# Tuning a minibinder against an SMI1/KNR4 family protein

The target is an SMI1/KNR4 family protein from Bacillales. Its binding site is built mostly from loops, with some helix and strand, and mixes acidic side chains with aromatic and aliphatic ones.

Target sequence: MKKITEIEAIKNLELNFVKVFKNKDPFDNCFTDNIQAKLLLFPTDGYYLQEEPFNVLRQAISHFGEDDFFISEIEGDCFSKSLSSGSYEHSHWVGVTSSTFEDYTDIPIVIENAIYSTYGNWGVIISHEGHAVLGGSTDLIEQVKNLYPQCITCKQRFIEYWEHNQREYNSNIDWVNDFLKQFS

The starting design is a 91-residue minibinder that meets this site with two helices and the loop between them.

Starting sequence: GMSGGMLELANVYFKGYLRQMRRFFERNPALPIEKEFAIFKKRLKKMLIEVFEDEFEEMSEEEIEEFDEEFDELADEFYEELEELGEEVRQ

Modelled complex:
Amino acid sequence: MKKITEIEAIKNLELNFVKVFKNKDPFDNCFTDNIQAKLLLFPTDGYYLQEEPFNVLRQAISHFGEDDFFISEIEGDCFSKSLSSGSYEHSHWVGVTSSTFEDYTDIPIVIENAIYSTYGNWGVIISHEGHAVLGGSTDLIEQVKNLYPQCITCKQRFIEYWEHNQREYNSNIDWVNDFLKQFS
Amino acid sequence: GMSGGMLELANVYFKGYLRQMRRFFERNPALPIEKEFAIFKKRLKKMLIEVFEDEFEEMSEEEIEEFDEEFDELADEFYEELEELGEEVRQ
């Protein structure tokens, strides 16, 4: 995966990001109206998708003829220069659909991040709290479900995880049922 | 040791982590944070080493040890801030 630091390239990343996402919150409906179908992925592995869902995503987008994707750390003004050196605060990368899981986990992602289309038609936000949200066309989401049938249990495992948090740690779970209504 | 550029970048990520963890504490007032912070700390160190690879390649073993110590001290200071934040949100 190649780190992106050029201002014109990062403007292109932002243009594609805002076609997919209307906000950066993986606990909200973060997708624009252009996104027709959504899928919950659970669990994640820290700031990364697990191997199988990562490989499934690569295969699904390749099936529709896409050759690359963007990765962006999405905290604060992530698409703006704000460091005293004139550099961007957070990192951005481009990957190819032939990238291995090792290639993916080798990049030093340290915060919540997005994996998203170079055509502005699908995206993933990865929460640090154990889940990711995937949005795209109905056809893309169906292809992901075909390649990753285990995803059918993601909602139930997510519910069980937060119910456990409520019982053990008094976590607030009033948001969970409404949050889950958006996903297929 | 940690250069001025390394310190600036590390503080950016620590500030982002604190903002992220405020939302986390609002959802999870009593969840332990030690494992999550250890993961973040480890990855932040890896990121700093990769971003500043040219500086690290020119460091002596002693300078690398100084970096490790200074990074650990900085991380400990932020962990204290994180614990204070958690107490603030829980009130």

Every structure and binding effect here is computed by a predictive model rather than measured. Each mutant is made from the best design so far, called the baseline, and compared with it. Substitutions always refer to the binder.

## 1. L31K

L31K, in the binder's loop, improves predicted binding. Leucine rests against target Y169. Lysine keeps that contact and adds hydrogen bonds to target Y161 and N165, probably benefiting from a long, greasy stem that ends in a polar tip. This mutant becomes the baseline.

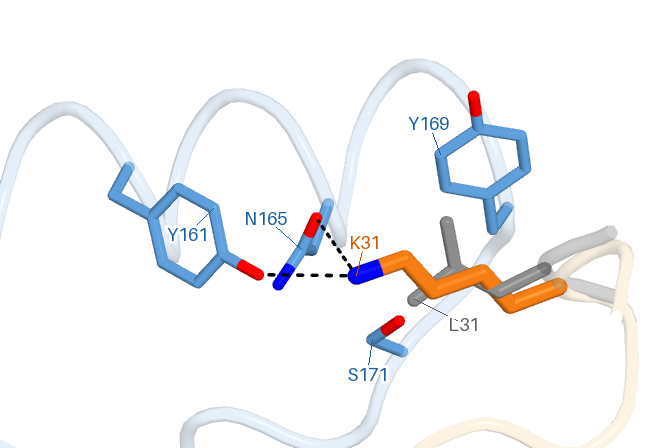
L31K beside target Y161, N165 and Y169, with the old side chain gray, the new one orange and target residues blue. These views use one predicted model apiece and draw its polar contacts as dashes; the text follows the consensus of the predictions, so the two can differ.

## 2. A30N

Next door in the loop, A30N leaves predicted binding essentially unchanged. Alanine's contact with target Y169 gives way to a hydrogen bond with that residue's backbone, apparently an even trade. The baseline stays.

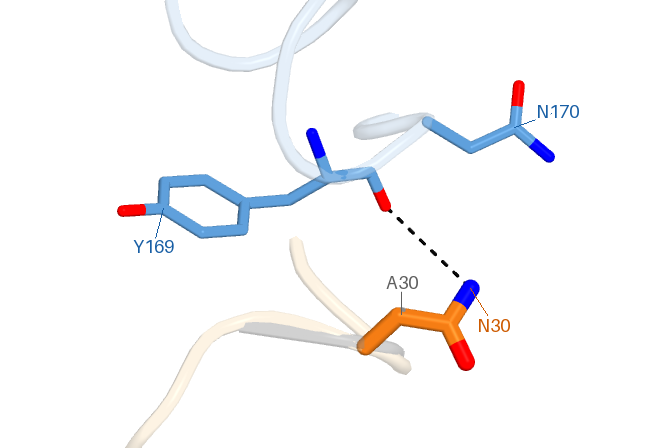
A30N beside target Y169 and N170.

## 3. G16K, A30N and E36D

Combining G16K in helix 1, A30N in the loop and E36D in helix 2 gives a mutant that ranks higher. Glycine only grazes target E75, whereas lysine lies against target E75, E89 and I111 and hydrogen-bonds to H90 and the E75 backbone. Binder N30 again bonds to the target Y169 backbone, and D36 turns a marginal contact with target H128 into a hydrogen bond.

A positive side chain filling a gap between acidic residues is a plausible source of the gain, though G16K is not tested alone. All three substitutions enter the baseline.

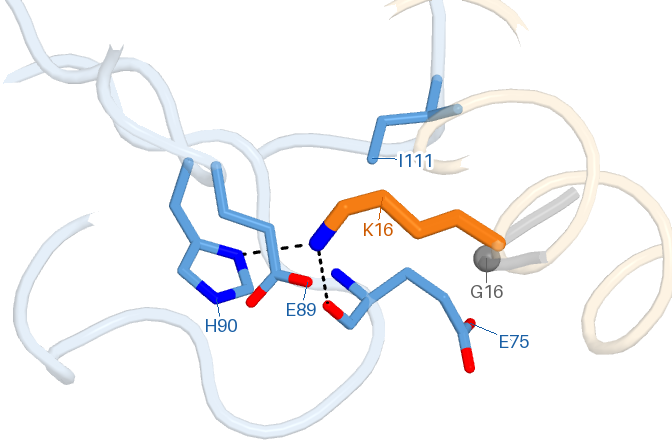
G16K among target E75, E89, H90 and I111.

## 4. D36F

D36F, in helix 2, ranks about level with the baseline and is not kept. The hydrogen bond to target H128 disappears, and the ring settles against target H128 and E129. Packing seems able to stand in for the polar contact.

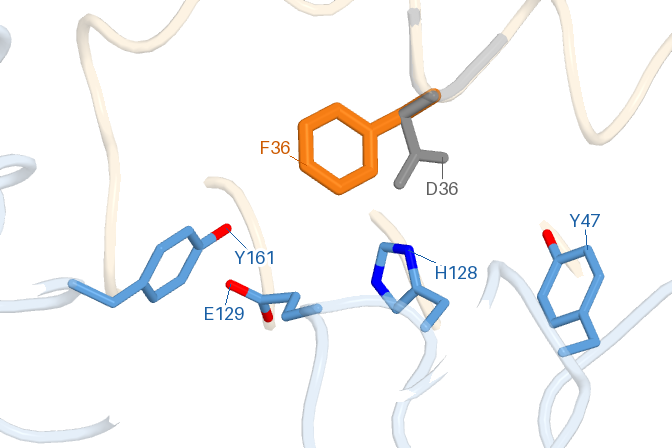
D36F near target Y47, H128, E129 and Y161.

## 5. V12K, Q20E and M47K

Predicted binding is about the same with V12K and Q20E in helix 1 plus M47K in helix 2. Binder K12 gives up valine's contact with target E89. Binder E20 loses the hydrogen bond to target Y47 and brings negative charge close to E75 and E112. Meanwhile, binder K47 retains methionine's contacts with target P108 and V110, adding backbone hydrogen bonds and a salt bridge to target E73. Gains and losses may cancel, and the baseline stands.

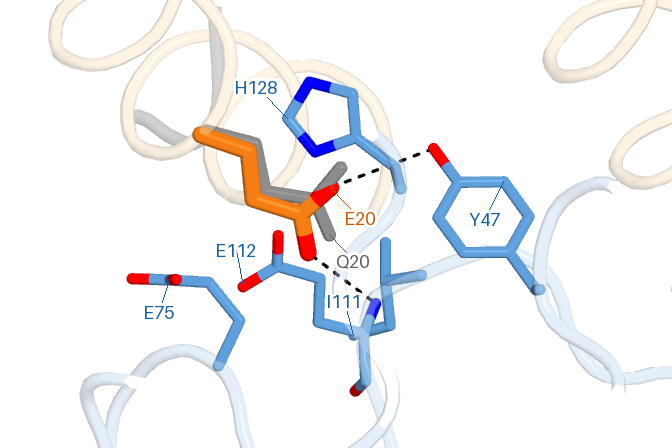
Q20E among target Y47, E75, I111, E112 and H128.

## 6. V12L

V12L, in helix 1, makes little difference to the ranking. Valine touches target E89, while leucine finds no steady partner, suggesting that this contact contributes little. Valine stays.

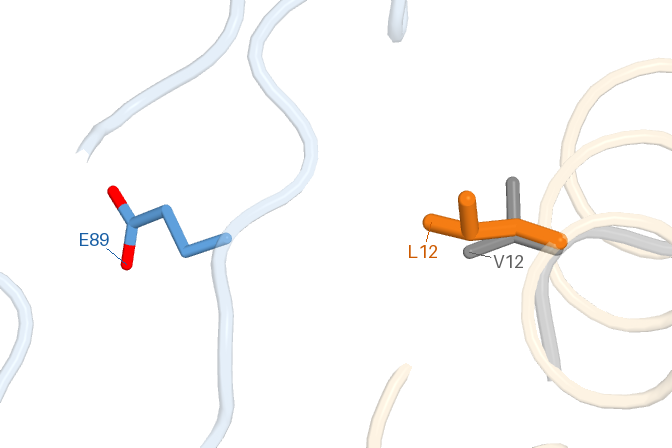
V12L near target E89.

## 7. L9I, K16R and M47I

With L9I and K16R in helix 1 and M47I in helix 2, predicted binding is sharply reduced. Binder I9 makes fuller contact with target Y88, and I47 touches target P108 and V110 as methionine does.

The larger rearrangement surrounds binder R16, which leaves target E75, E89 and I111 and forms a salt bridge with E73. Binder Y13 loses its hold on that same glutamate. Arginine may be displacing tyrosine, but the cost cannot be assigned to one substitution. None is kept.

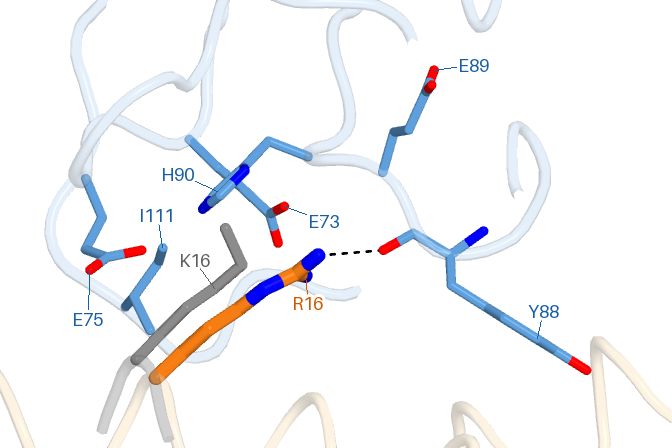
K16R with target E73, E75, Y88, E89, H90 and I111.

## 8. Y13K, K16R and F40W

The mutant carrying Y13K and K16R in helix 1 and F40W in helix 2 ranks lower. Binder K13 forms a salt bridge with target E73 but loses tyrosine's contacts with S91 and I111. Binder R16 pairs with target E89, giving up lysine's hydrogen bonds. Binder W40 stays against target V110, also bonding to its backbone and reaching Y47.

Losing the tyrosine ring may outweigh the new salt bridges, although the three effects are entangled. The baseline holds.

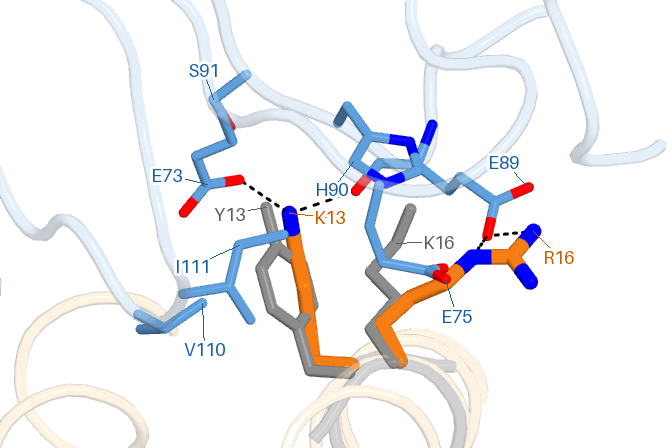
Y13K and K16R near target E73, E75, E89, H90, S91, V110 and I111.

## 9. N30Y

Back in the loop, N30Y leaves predicted binding about where it was. Tyrosine loses the hydrogen bond to the target Y169 backbone and only brushes Y169 and N170. That bond looks dispensable, though asparagine remains in the baseline.

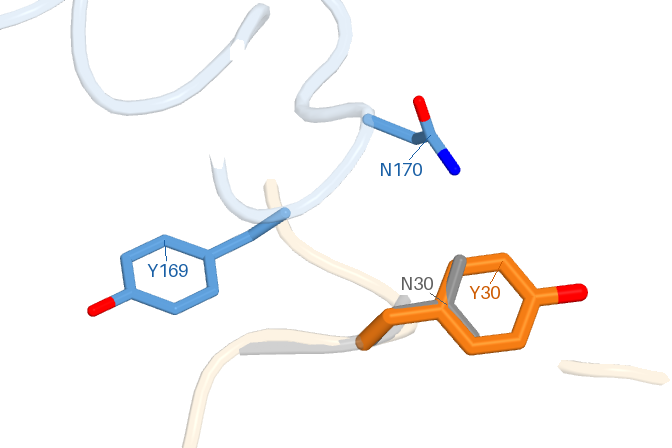
N30Y beside target Y169 and N170.

## 10. R43E

R43E reverses a charge in helix 2, and the ranking hardly moves. Glutamate loses arginine's hydrogen bonds to the target backbone at I107 and I109, but still bonds to Y48 and lies against Y48 and V110. Those shared contacts may matter more than charge. The substitution is not adopted.

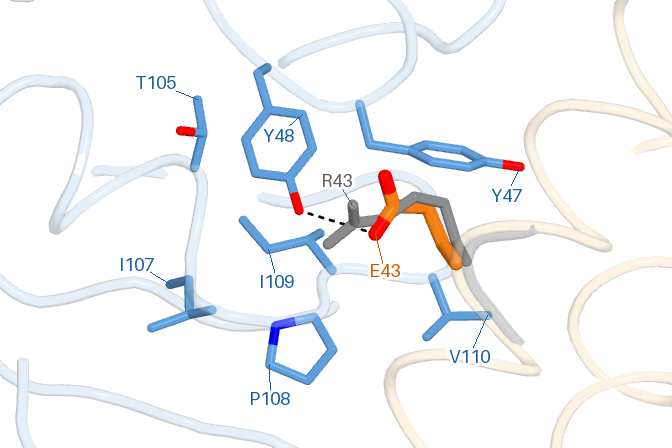
R43E beside target Y48, I107, I109 and V110.

## 11. E50K

Farther along helix 2, E50K leaves predicted binding effectively unchanged. Both side chains touch target P108, and lysine adds a salt bridge to target D106. Such pairs often gain little when water competes for the charges, which may apply here. Glutamate stays.

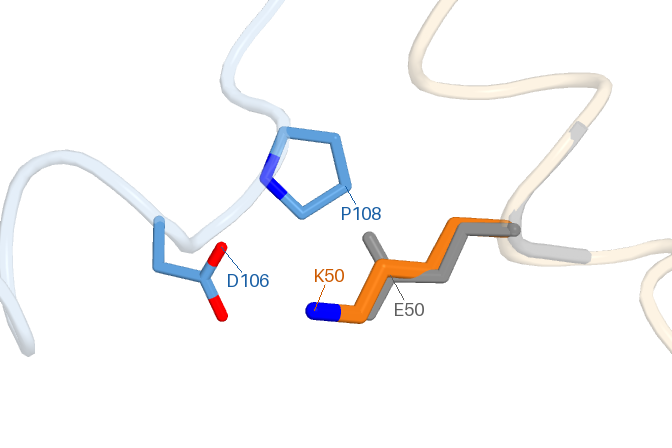
E50K near target D106 and P108.

## 12. R23N, K31P and D36E

Together, R23N in helix 1, K31P in the loop and D36E in helix 2 rank far lower. Position 23 loses its salt bridge to target E75, and position 36 its hydrogen bond to target H128. Proline cannot reproduce lysine's bonds to target Y161 and N165, scarcely reaches Y169, and may also distort the loop. Any of these losses could contribute, and the mutant is dropped.

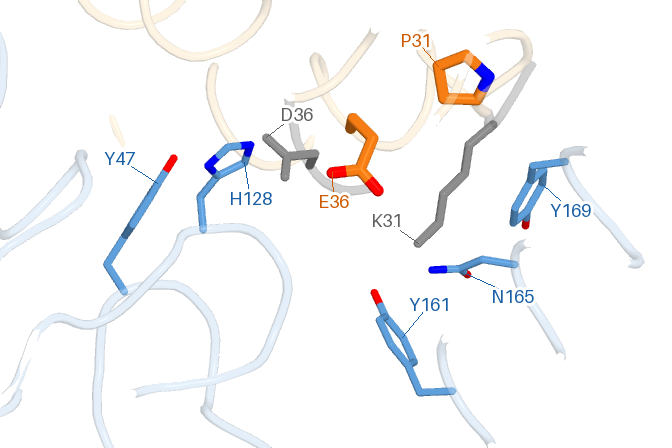
K31P and D36E with target Y47, H128, Y161, N165 and Y169.

## 13. R27F

R27F, at the end of helix 1, reduces predicted binding. The new ring touches the same target aromatics as arginine (F27, W162 and W175), and the backbone hydrogen bond to target N172 survives. The position loses its salt bridge to target E129, however. Arginine probably suits this spot by serving both the rings and the acid, and it is retained.

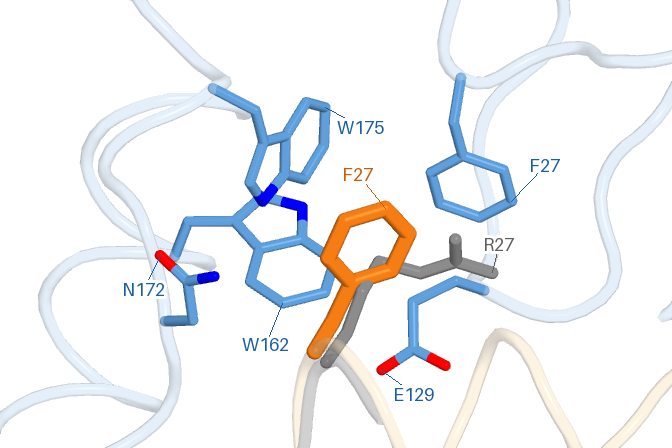
R27F among target F27, E129, W162, N172 and W175.

## 14. P32V

The loop substitution P32V ranks lower and is set aside. Proline sits against target Y169, while valine makes no lasting target contact. Proline rings often stack well on aromatics, and this one may also help hold the loop in shape.

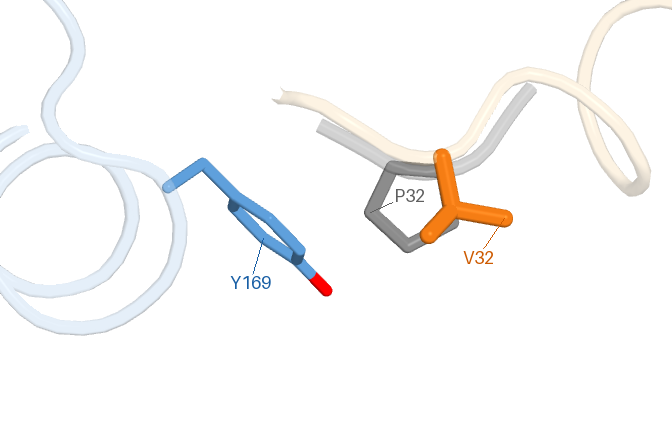
P32V near target Y169.

## 15. N30F

With N30F in the loop, predicted binding is practically unchanged. Like tyrosine, phenylalanine gives up the backbone hydrogen bond and only skims target Y169 and N170. The position appears tolerant, and the baseline stays.

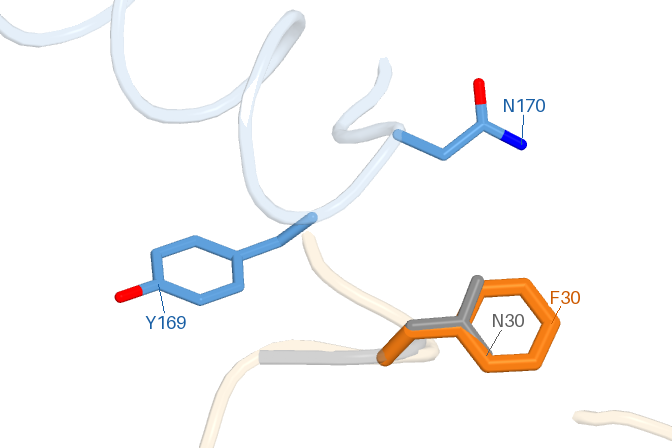
N30F beside target Y169 and N170.

## 16. K31V

K31V, also in the loop, greatly reduces predicted binding. Valine still touches target Y169 but cannot hydrogen-bond to Y161 or N165. Leucine and proline lack those bonds too, and this single substitution strengthens the case that they matter. Lysine is retained.

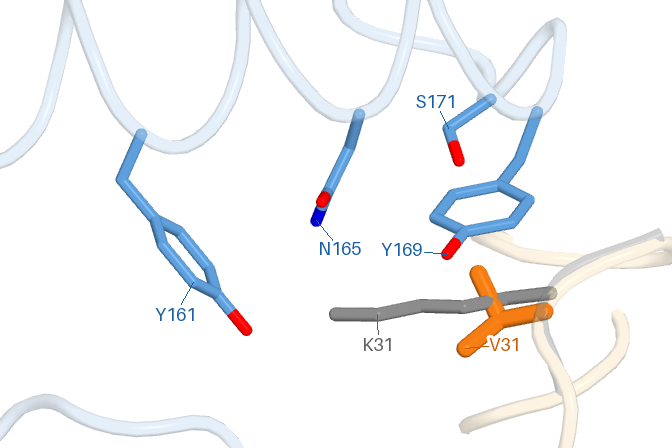
K31V near target Y161, N165, Y169 and S171.

## 17. K16R

On its own, K16R in helix 1 ranks about the same as the baseline and is not carried forward. Arginine preserves the contacts with target E75 and I111 and the hydrogen bond to H90. The declines in mutants 7 and 8 therefore probably involve the accompanying substitutions, alone or in combination with arginine.

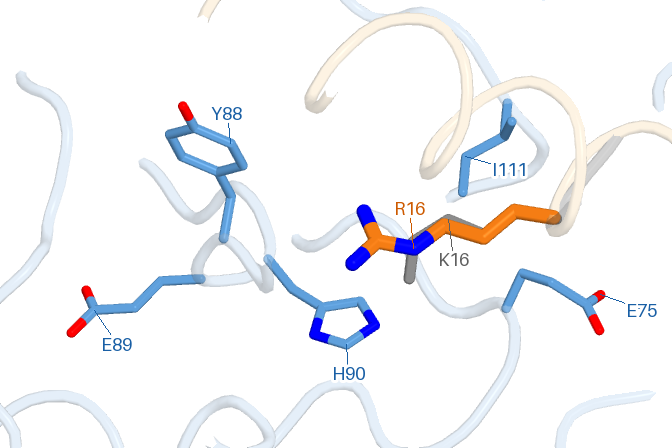
K16R among target E75, E89, H90 and I111.

## The resulting design

The best design is mutant 3, which carries G16K, A30N, L31K and E36D. It ranks far higher than the starting design, and its interface is predicted with confidence.

Final sequence: GMSGGMLELANVYFKKYLRQMRRFFERNPNKPIEKDFAIFKKRLKKMLIEVFEDEFEEMSEEEIEEFDEEFDELADEFYEELEELGEEVRQ

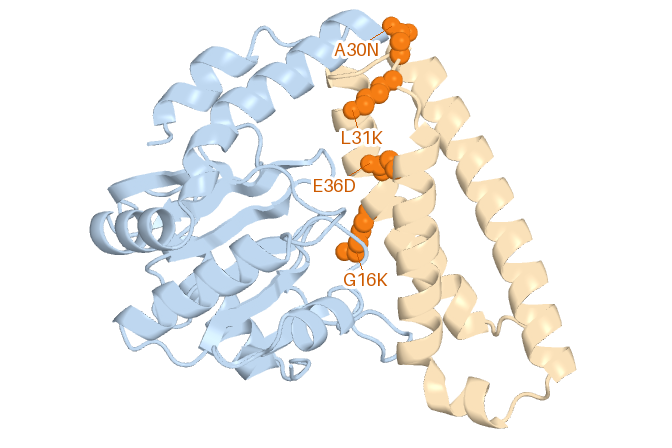
The final complex, with the target pale blue, the binder pale orange and side chains that differ from the start as orange spheres.

## What this target wants from a binder

The clearest predicted preferences lie in and beside the binder's loop: lysine at 31 to reach target Y161 and N165, proline at 32 against target Y169, and arginine at 27 to meet both the target's aromatic cluster and E129.

On helix 1, the predictions favor a long, positive side chain at 16, either lysine or arginine, near target E75. Tyrosine at 13 and arginine at 23 also look worth keeping, though that evidence comes from combined substitutions. On helix 2, binder F40, L44 and M47 cover the target's hydrophobic patch around V110, but their individual contributions are untested.

Binder positions 12, 30, 36, 43 and 50 tolerate the single substitutions tried, and an extra salt bridge does not guarantee better predicted binding. Above all, the predictions argue against a purely hydrophobic residue at 31, phenylalanine at 27 and valine at 32.